# Substitutions in a minibinder against a bacterial HSP90-like ATPase domain protein

The target was a bacterial histidine kinase/HSP90-like ATPase domain-containing protein.

Target sequence: MDVSFQITNDLAELNTLQAHLEDLQSVWLLPPKTVAEINLVLEEIIANIIAHGDCAKQHPITITLEREGQELTMTVADEGPSFDPTICATPDVTLPLQDRKSGGLGLHLVRTFCQCCSYTRKNDMNILTLKRIIPKECR

Starting binder sequence: DRYAGLPPRERRHRMIVAAVSSQRAAPYLVQILLESGEEDARRVKKVLDAGSAQLRAHYRRELEKH

Modelled complex:
Amino acid sequence: MDVSFQITNDLAELNTLQAHLEDLQSVWLLPPKTVAEINLVLEEIIANIIAHGDCAKQHPITITLEREGQELTMTVADEGPSFDPTICATPDVTLPLQDRKSGGLGLHLVRTFCQCCSYTRKNDMNILTLKRIIPKECR
Amino acid sequence: DRYAGLPPRERRHRMIVAAVSSQRAAPYLVQILLESGEEDARRVKKVLDAGSAQLRAHYRRELEKH
Repeated sequence: MDVSFQITNDLAELNTLQAHLEDLQSVWLLPPKTVAEINLVLEEIIANIIAHGDCAKQHPITITLEREGQELTMTVADEGPSFDPTICATPDVTLPLQDRKSGGLGLHLVRTFCQCCSYTRKNDMNILTLKRIIPKECR
Repeated sequence: DRYAGLPPRERRHRMIVAAVSSQRAAPYLVQILLESGEEDARRVKKVLDAGSAQLRAHYRRELEKH
């Protein structure tokens, strides 16, 4: 089973992402906690893309989710500048006062809630692939 | 210094994004905590400890709603 949708690199589109994941929860019968974890990880990844995107413009961000049995594969593709989030620098105290660890939190969330993460740059796109296990439905 | 040397508009943009991300993350963390056992509580705490003070403030405020 798979689904693919696009959002633009705009903060308002985080609401659009949330709506797509709520629809997916209903169709795939995903546990509510699993959907919350997916939202948390994907929103942070997409927020980082938005933060590092050129102010000049709205590029599409394509999200693909594929389920095979209990394995969920999530792909986030964007047309922004080359950026490999898997090469995360150690958090630095010289970051802005408001949020010192925002970039580092993204990789931490991936490591906390996903089993696999890989990055590639292809055809002028950043492609981040995440894999996690979907818990079986309990009574 | 990730933001040093950026034009004022671009620096402001990144700060706004970080603030919105922190605010949006808090409800998800609370939901994970409330629907979970001890393992998830430990994971939520670990995320909060690694996160910003702003994230922890939003999380605390969101938790008080429950």

All structures and binding effects described here were predicted by computation, and none was measured.

Step 1. D40A, in helix 2 of the binder, was expected to weaken binding greatly. In the starting design, which served as the parent, D40 lay against target K33 and formed a salt bridge with it, although it also sat near the like charge of target E37. The variant could not be placed reliably on the target, so its contacts were unknown. Alanine has no polar side chain to offer K33, which may explain the loss. D40 was retained.

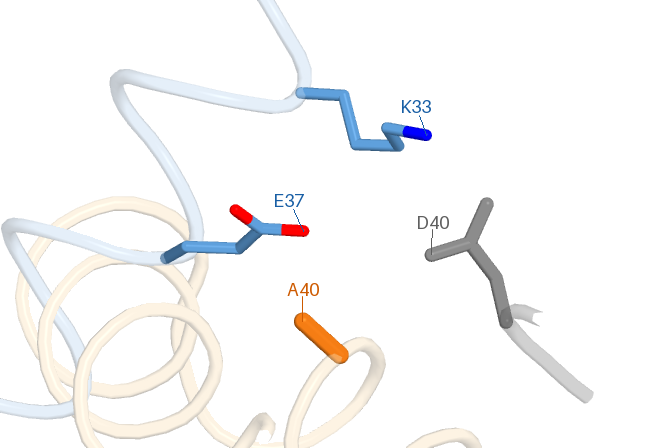
D40A laid onto the parent's pose, with the old side chain in gray, the new one in orange, and target K33 and E37 in blue. Each close-up shows one of several predicted models, with close polar atoms joined by dashes; the text follows the consensus of the predictions, so the two can differ.

Step 2. The mutant carrying I32W, A50T and S52N was classified by prediction as strongly affinity-reducing. In the parent, I32 in helix 1 nestled among target K33, A36, E37 and F113, A50 in helix 2 rested against target H108, and loop residue S52 had no stable contact. No dependable model of the new complex emerged. Tryptophan may have been a poor fit for the space that isoleucine occupied, but the three effects could not be separated. None of the substitutions was kept.

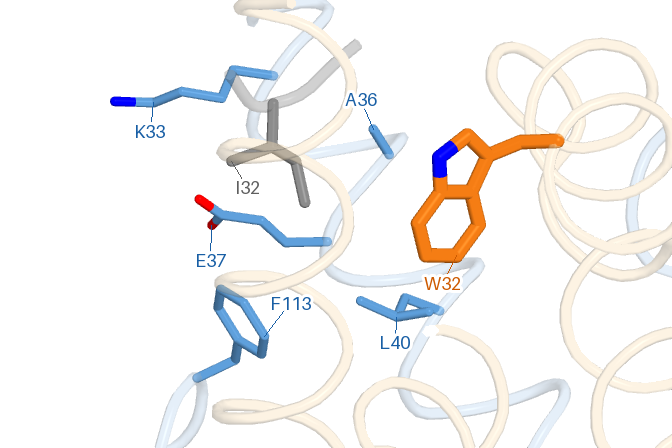
I32W overlaid on the parent's pose, with target K33, A36, E37, L40 and F113.

Step 3. With R24S, I32Y and R43K, predicted binding weakened sharply. Binder R24, in helix 1, had formed a salt bridge with target E43 and hydrogen bonds to N15 and the backbone of L14. Binder R43, in helix 2, had leaned on target T112 and F113 and paired with E37, close to the like charge of K33. Serine is probably too short to replace R24, and tyrosine added bulk at position 32, but the variant's binding mode was too uncertain to confirm either cause. The parent was unchanged.

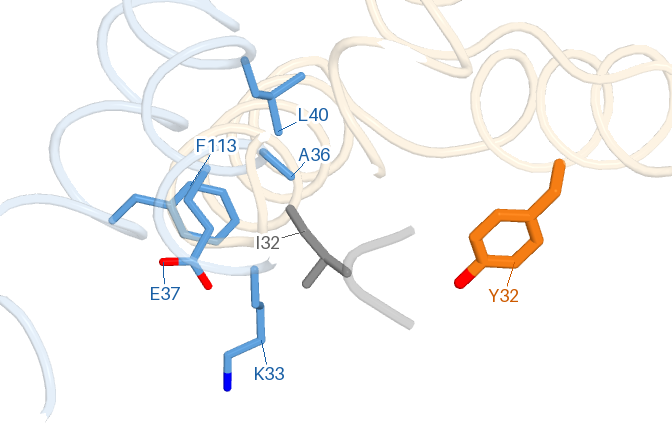
I32Y overlaid on the parent's pose, with target K33, A36, E37, L40 and F113.

Step 4. R24F, I32K and R43S together were expected to weaken binding severely. The prediction did not settle on a bound arrangement, leaving only chemistry as a guide. Phenylalanine cannot reproduce the polar bonds of binder R24, lysine brought a charge to a position beside target F113, and serine offered little surface for target T112 and F113. Any of these could have contributed, and all three were discarded.

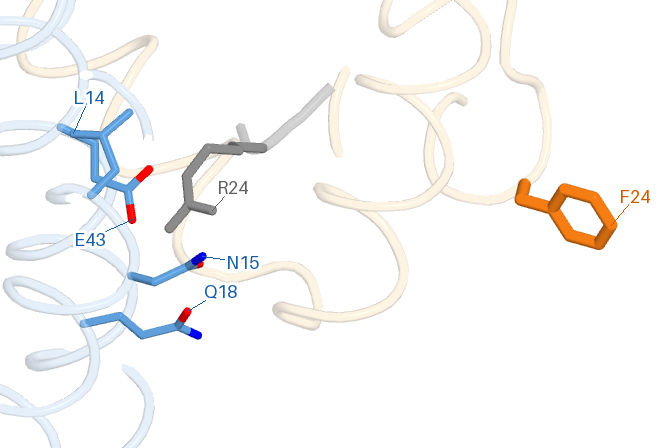
R24F overlaid on the parent's pose, with target L14, N15, Q18 and E43.

Step 5. The combination of I32V, E35K and S36E was classed as strongly reducing predicted affinity. Binder E35, at the end of helix 1, had hydrogen-bonded to the backbone of target K33, while S36 in the following loop only grazed that residue. The variant gave no trustworthy complex. Valine may have underfilled the site of binder I32, and the new lysine may have been repelled by target K33, but neither effect was isolated. The starting design remained the parent.

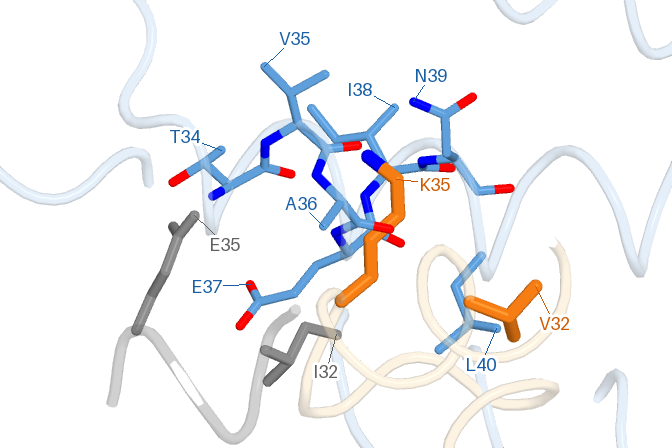
I32V and E35K overlaid on the parent's pose, with target residues T34 through L40.

Step 6. With K46S, in helix 2, modelled binding improved. The lysine had made only glancing contact with target H108, whereas the serine hydrogen-bonded to that histidine through both its side chain and its backbone. A short hydroxyl side chain probably let the imidazole ring approach the helix more closely than a long, charged one did. K46S was carried forward.

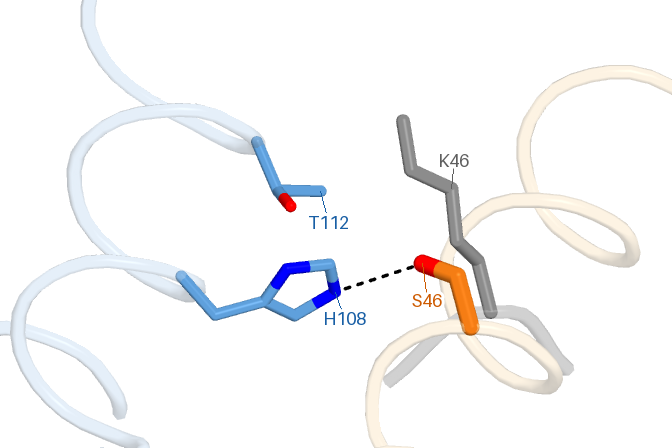
K46S with target H108 and T112.

Step 7. I16R, R43K and E64A were jointly expected to improve binding. In helix 1, R16 lay against target L11, which isoleucine had scarcely reached. Binder K43 kept the contacts with target T112 and F113 that R43 made in this parent, where the earlier salt bridge to E37 was already absent. Position 64, in helix 3, had no lasting contact before or after. The long aliphatic stem of R16 is a plausible source of the gain, although no substitution was tested alone. All three entered the parent, which also showed that R43K, part of step 3, could be tolerated.

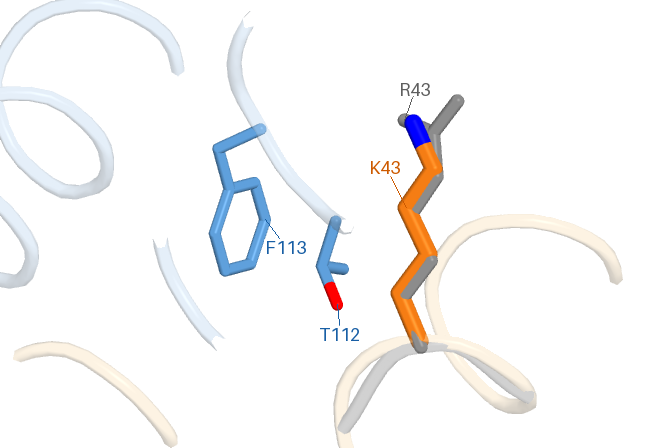
R43K with target T112 and F113.

Step 8. The mutant with H13M, V17W and K43N was computed to be strongly affinity-reducing. Binder H13, in helix 1, had hydrogen-bonded to the backbone of target I50 and touched I50, A51 and C55; methionine retained only C55. One turn along, V17 had fitted against target L11, A47 and A51, while tryptophan spread over D10, L11, L14, A47 and I50 and lost A51. Binder N43 still met target T112 and F113. The lost hydrogen bond and A51 contacts may have outweighed the wider reach of tryptophan, though the cause was not isolated. The set was dropped.

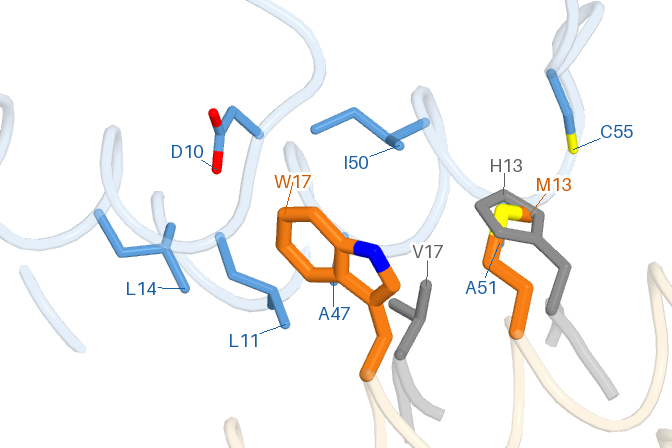
V17W and H13M with target D10, L11, L14, A47, I50, A51 and C55.

Step 9. With I32K alone, predicted binding weakened. Lysine stayed in contact with target E37 and F113 and gained a salt bridge to E37, but gave up K33 and A36. Elsewhere, binder Y28 lost its hydrogen bonds to target Q18 and E43, and binder R16 came away from target L11. The new charge pair apparently did not compensate for a poorer seating of helix 1. I32 was retained.

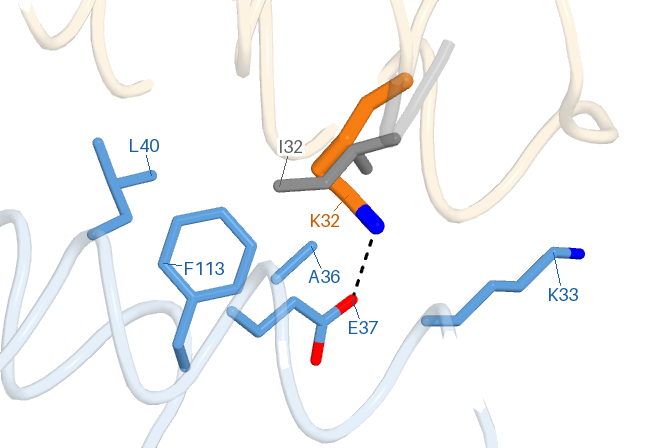
I32K with target K33, A36, E37, L40 and F113.

Step 10. R2P, in the binder's N-terminal loop, was expected to leave binding about as it was. Arginine had no persistent contact with the target, and proline only brushed target T90. The position seemed too peripheral to matter much, and the substitution was not adopted.

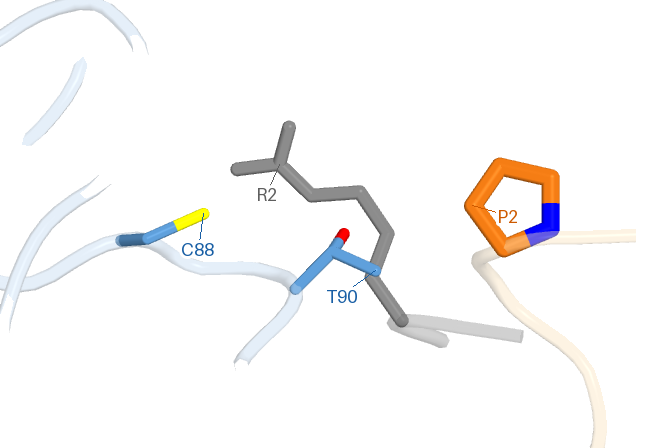
R2P with target C88 and T90.

Step 11. The L55M mutant, altered in helix 3, was classified as affinity-neutral in the prediction. Leucine had been in marginal contact with target L105, and the longer, more flexible methionine settled against it more fully. This added hydrophobic contact brought no clear benefit, for reasons the contacts did not reveal. The parent kept L55.

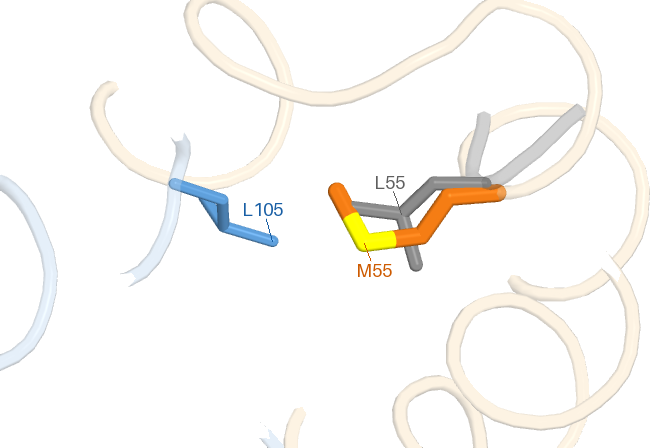
L55M with target L105.

Step 12. With V17K, K43L and V47L, computed binding became much weaker. Binder K17 formed a salt bridge with target E44 and a hydrogen bond with N48, and kept A47 and A51, but left L11. Binder L43 held target T112 and lost F113, while L47 extended beyond valine's partners, target L109 and F113, to H108 and T112. Binder S46 also lost its backbone hydrogen bond to target H108, and binder D40 its close packing with target K33. A charge in a largely nonpolar site or crowding beneath helix 2 could each have been costly. None of the three was carried forward.

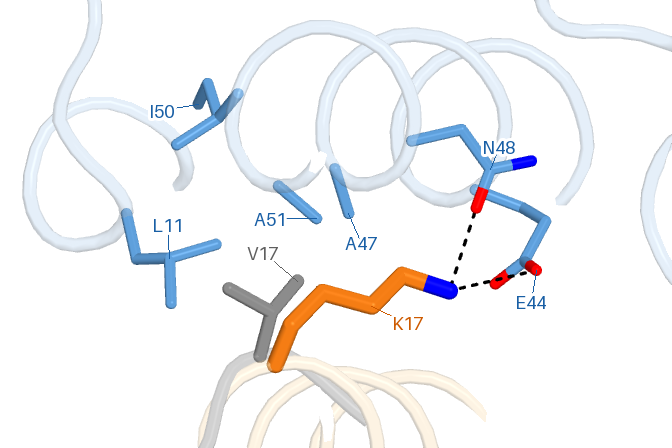
V17K with target L11, E44, A47, N48, I50 and A51.

Step 13. S36G, in the loop between helices 1 and 2, was expected to improve binding. Serine had no stable target contact in this parent, and glycine only skimmed target K33. Farther along the interface, binder R14 gained contact with target H52. The local contacts did not explain the improvement; the backbone freedom of glycine may have eased the turn and let the helices sit better. S36G became part of the parent.

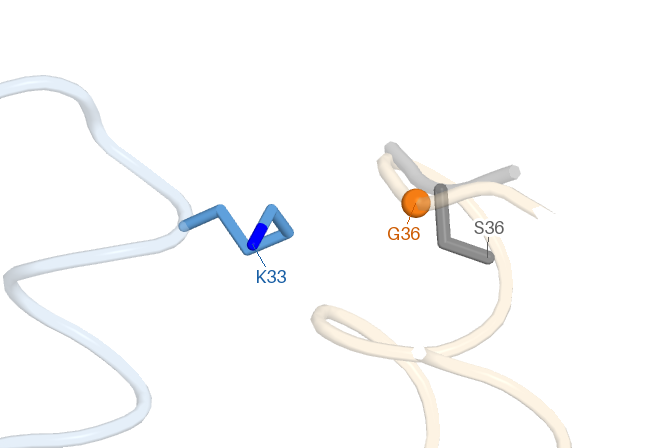
S36G with target K33.

Step 14. The S21T mutant, changed in helix 1, was predicted to be affinity-neutral. Serine had hydrogen-bonded to target E44, whereas threonine, with its extra methyl group, rested on target A47 instead. Binder R14 also lost its packing against target H52. The new nonpolar contact may have roughly offset these losses. S21 stayed in the parent.

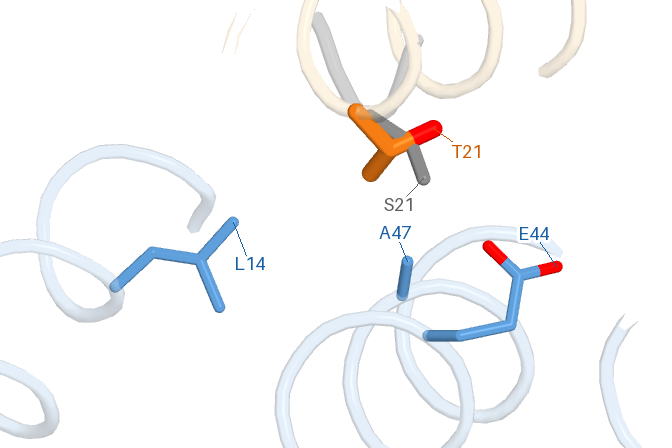
S21T with target L14, E44 and A47.

Step 15. With D40S, predicted binding held steady. Serine replaced the salt bridge and packing against target K33 with a hydrogen bond, and removed a negative charge from the neighbourhood of target E37. Set beside D40A, this suggested that a polar partner for K33 mattered more than the charge itself, although the two substitutions were made in different parents. D40S was not kept.

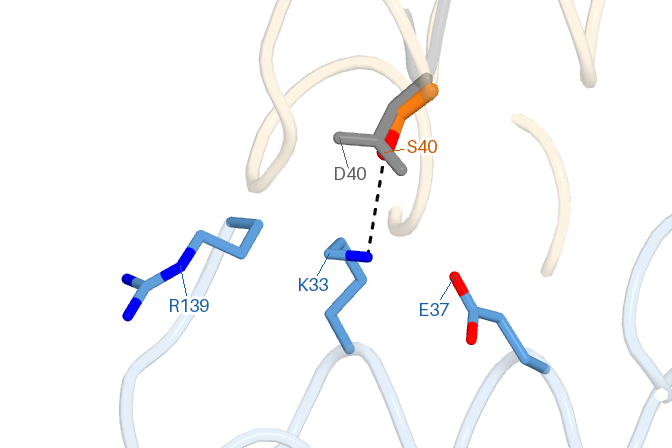
D40S with target K33, E37 and R139.

Step 16. D40E was expected to leave binding essentially unchanged. Like aspartate, glutamate lay against target K33 and formed a salt bridge with it while remaining near target E37. Binder V47 gained contact with target F113, but binder I32 and E35 no longer pressed against target K33. The longer side chain seemed to preserve the main interaction while trading minor ones, and the parent kept D40.

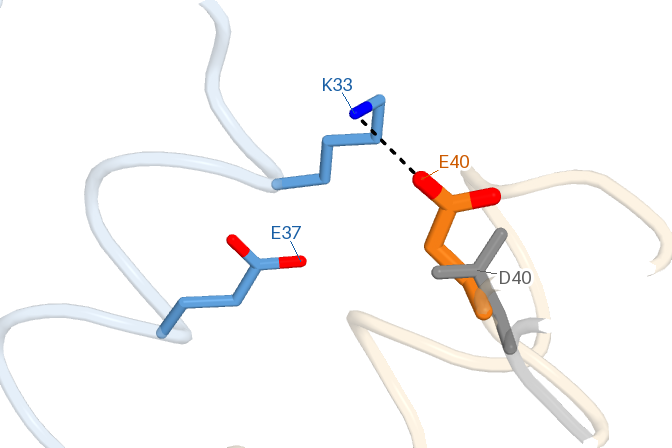
D40E with target K33 and E37.

The best design was the one from step 13, carrying I16R, S36G, R43K, K46S and E64A. Its predicted binding was far better than that of the starting design, and its interface was modelled with confidence.

Final binder sequence: DRYAGLPPRERRHRMRVAAVSSQRAAPYLVQILLEGGEEDARKVKSVLDAGSAQLRAHYRRELAKH

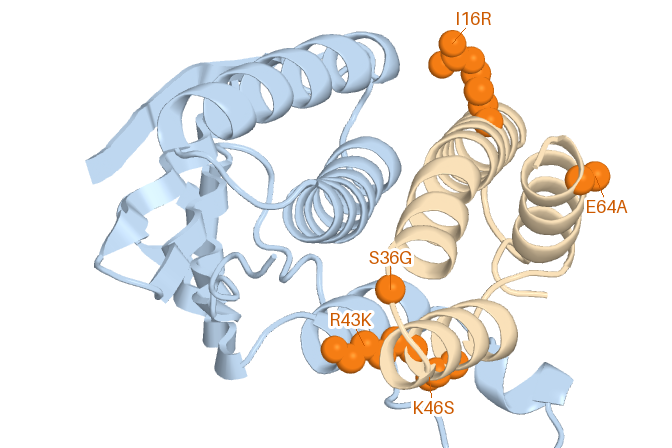
The whole final complex, with the target in pale blue, the binder in pale orange, and the side chains that differ from the start as orange spheres.

Overall, the predictions favored a binder whose helix 1 carried most of the interface, combining compact hydrophobic residues with well-placed polar ones. Binder V17 fitted target L11, A47 and A51, with binder R16 and V20 also covering L11, while binder I32 sat among target K33, A36, E37 and F113. Among the polar residues, binder R9 paired with target D54, H13 bonded to the backbone of target I50, and R14 to target H52. Binder R24 and Y28 both engaged target E43 and nearby polar groups. The importance of these polar residues was inferred mainly from the modelled structure, since none was changed alone.

In helix 2, the predictions favored a polar partner for target K33 at position 40, where aspartate, glutamate and serine fared alike, and a serine at 46 to hydrogen-bond with target H108. The best design also had lysine at 43 across target T112 and F113, valine at 47 against target L109, and glycine in the loop at 36. The predictions disfavored alanine at 40 and lysine at 32, each as a single substitution. With less certainty, because the changes came in groups, they also argued against aromatic residues or valine at 32, bulk or positive charge at 17, and replacing binder H13 or R24. New salt bridges did not improve predicted binding in variants that gave up existing packing and hydrogen bonds.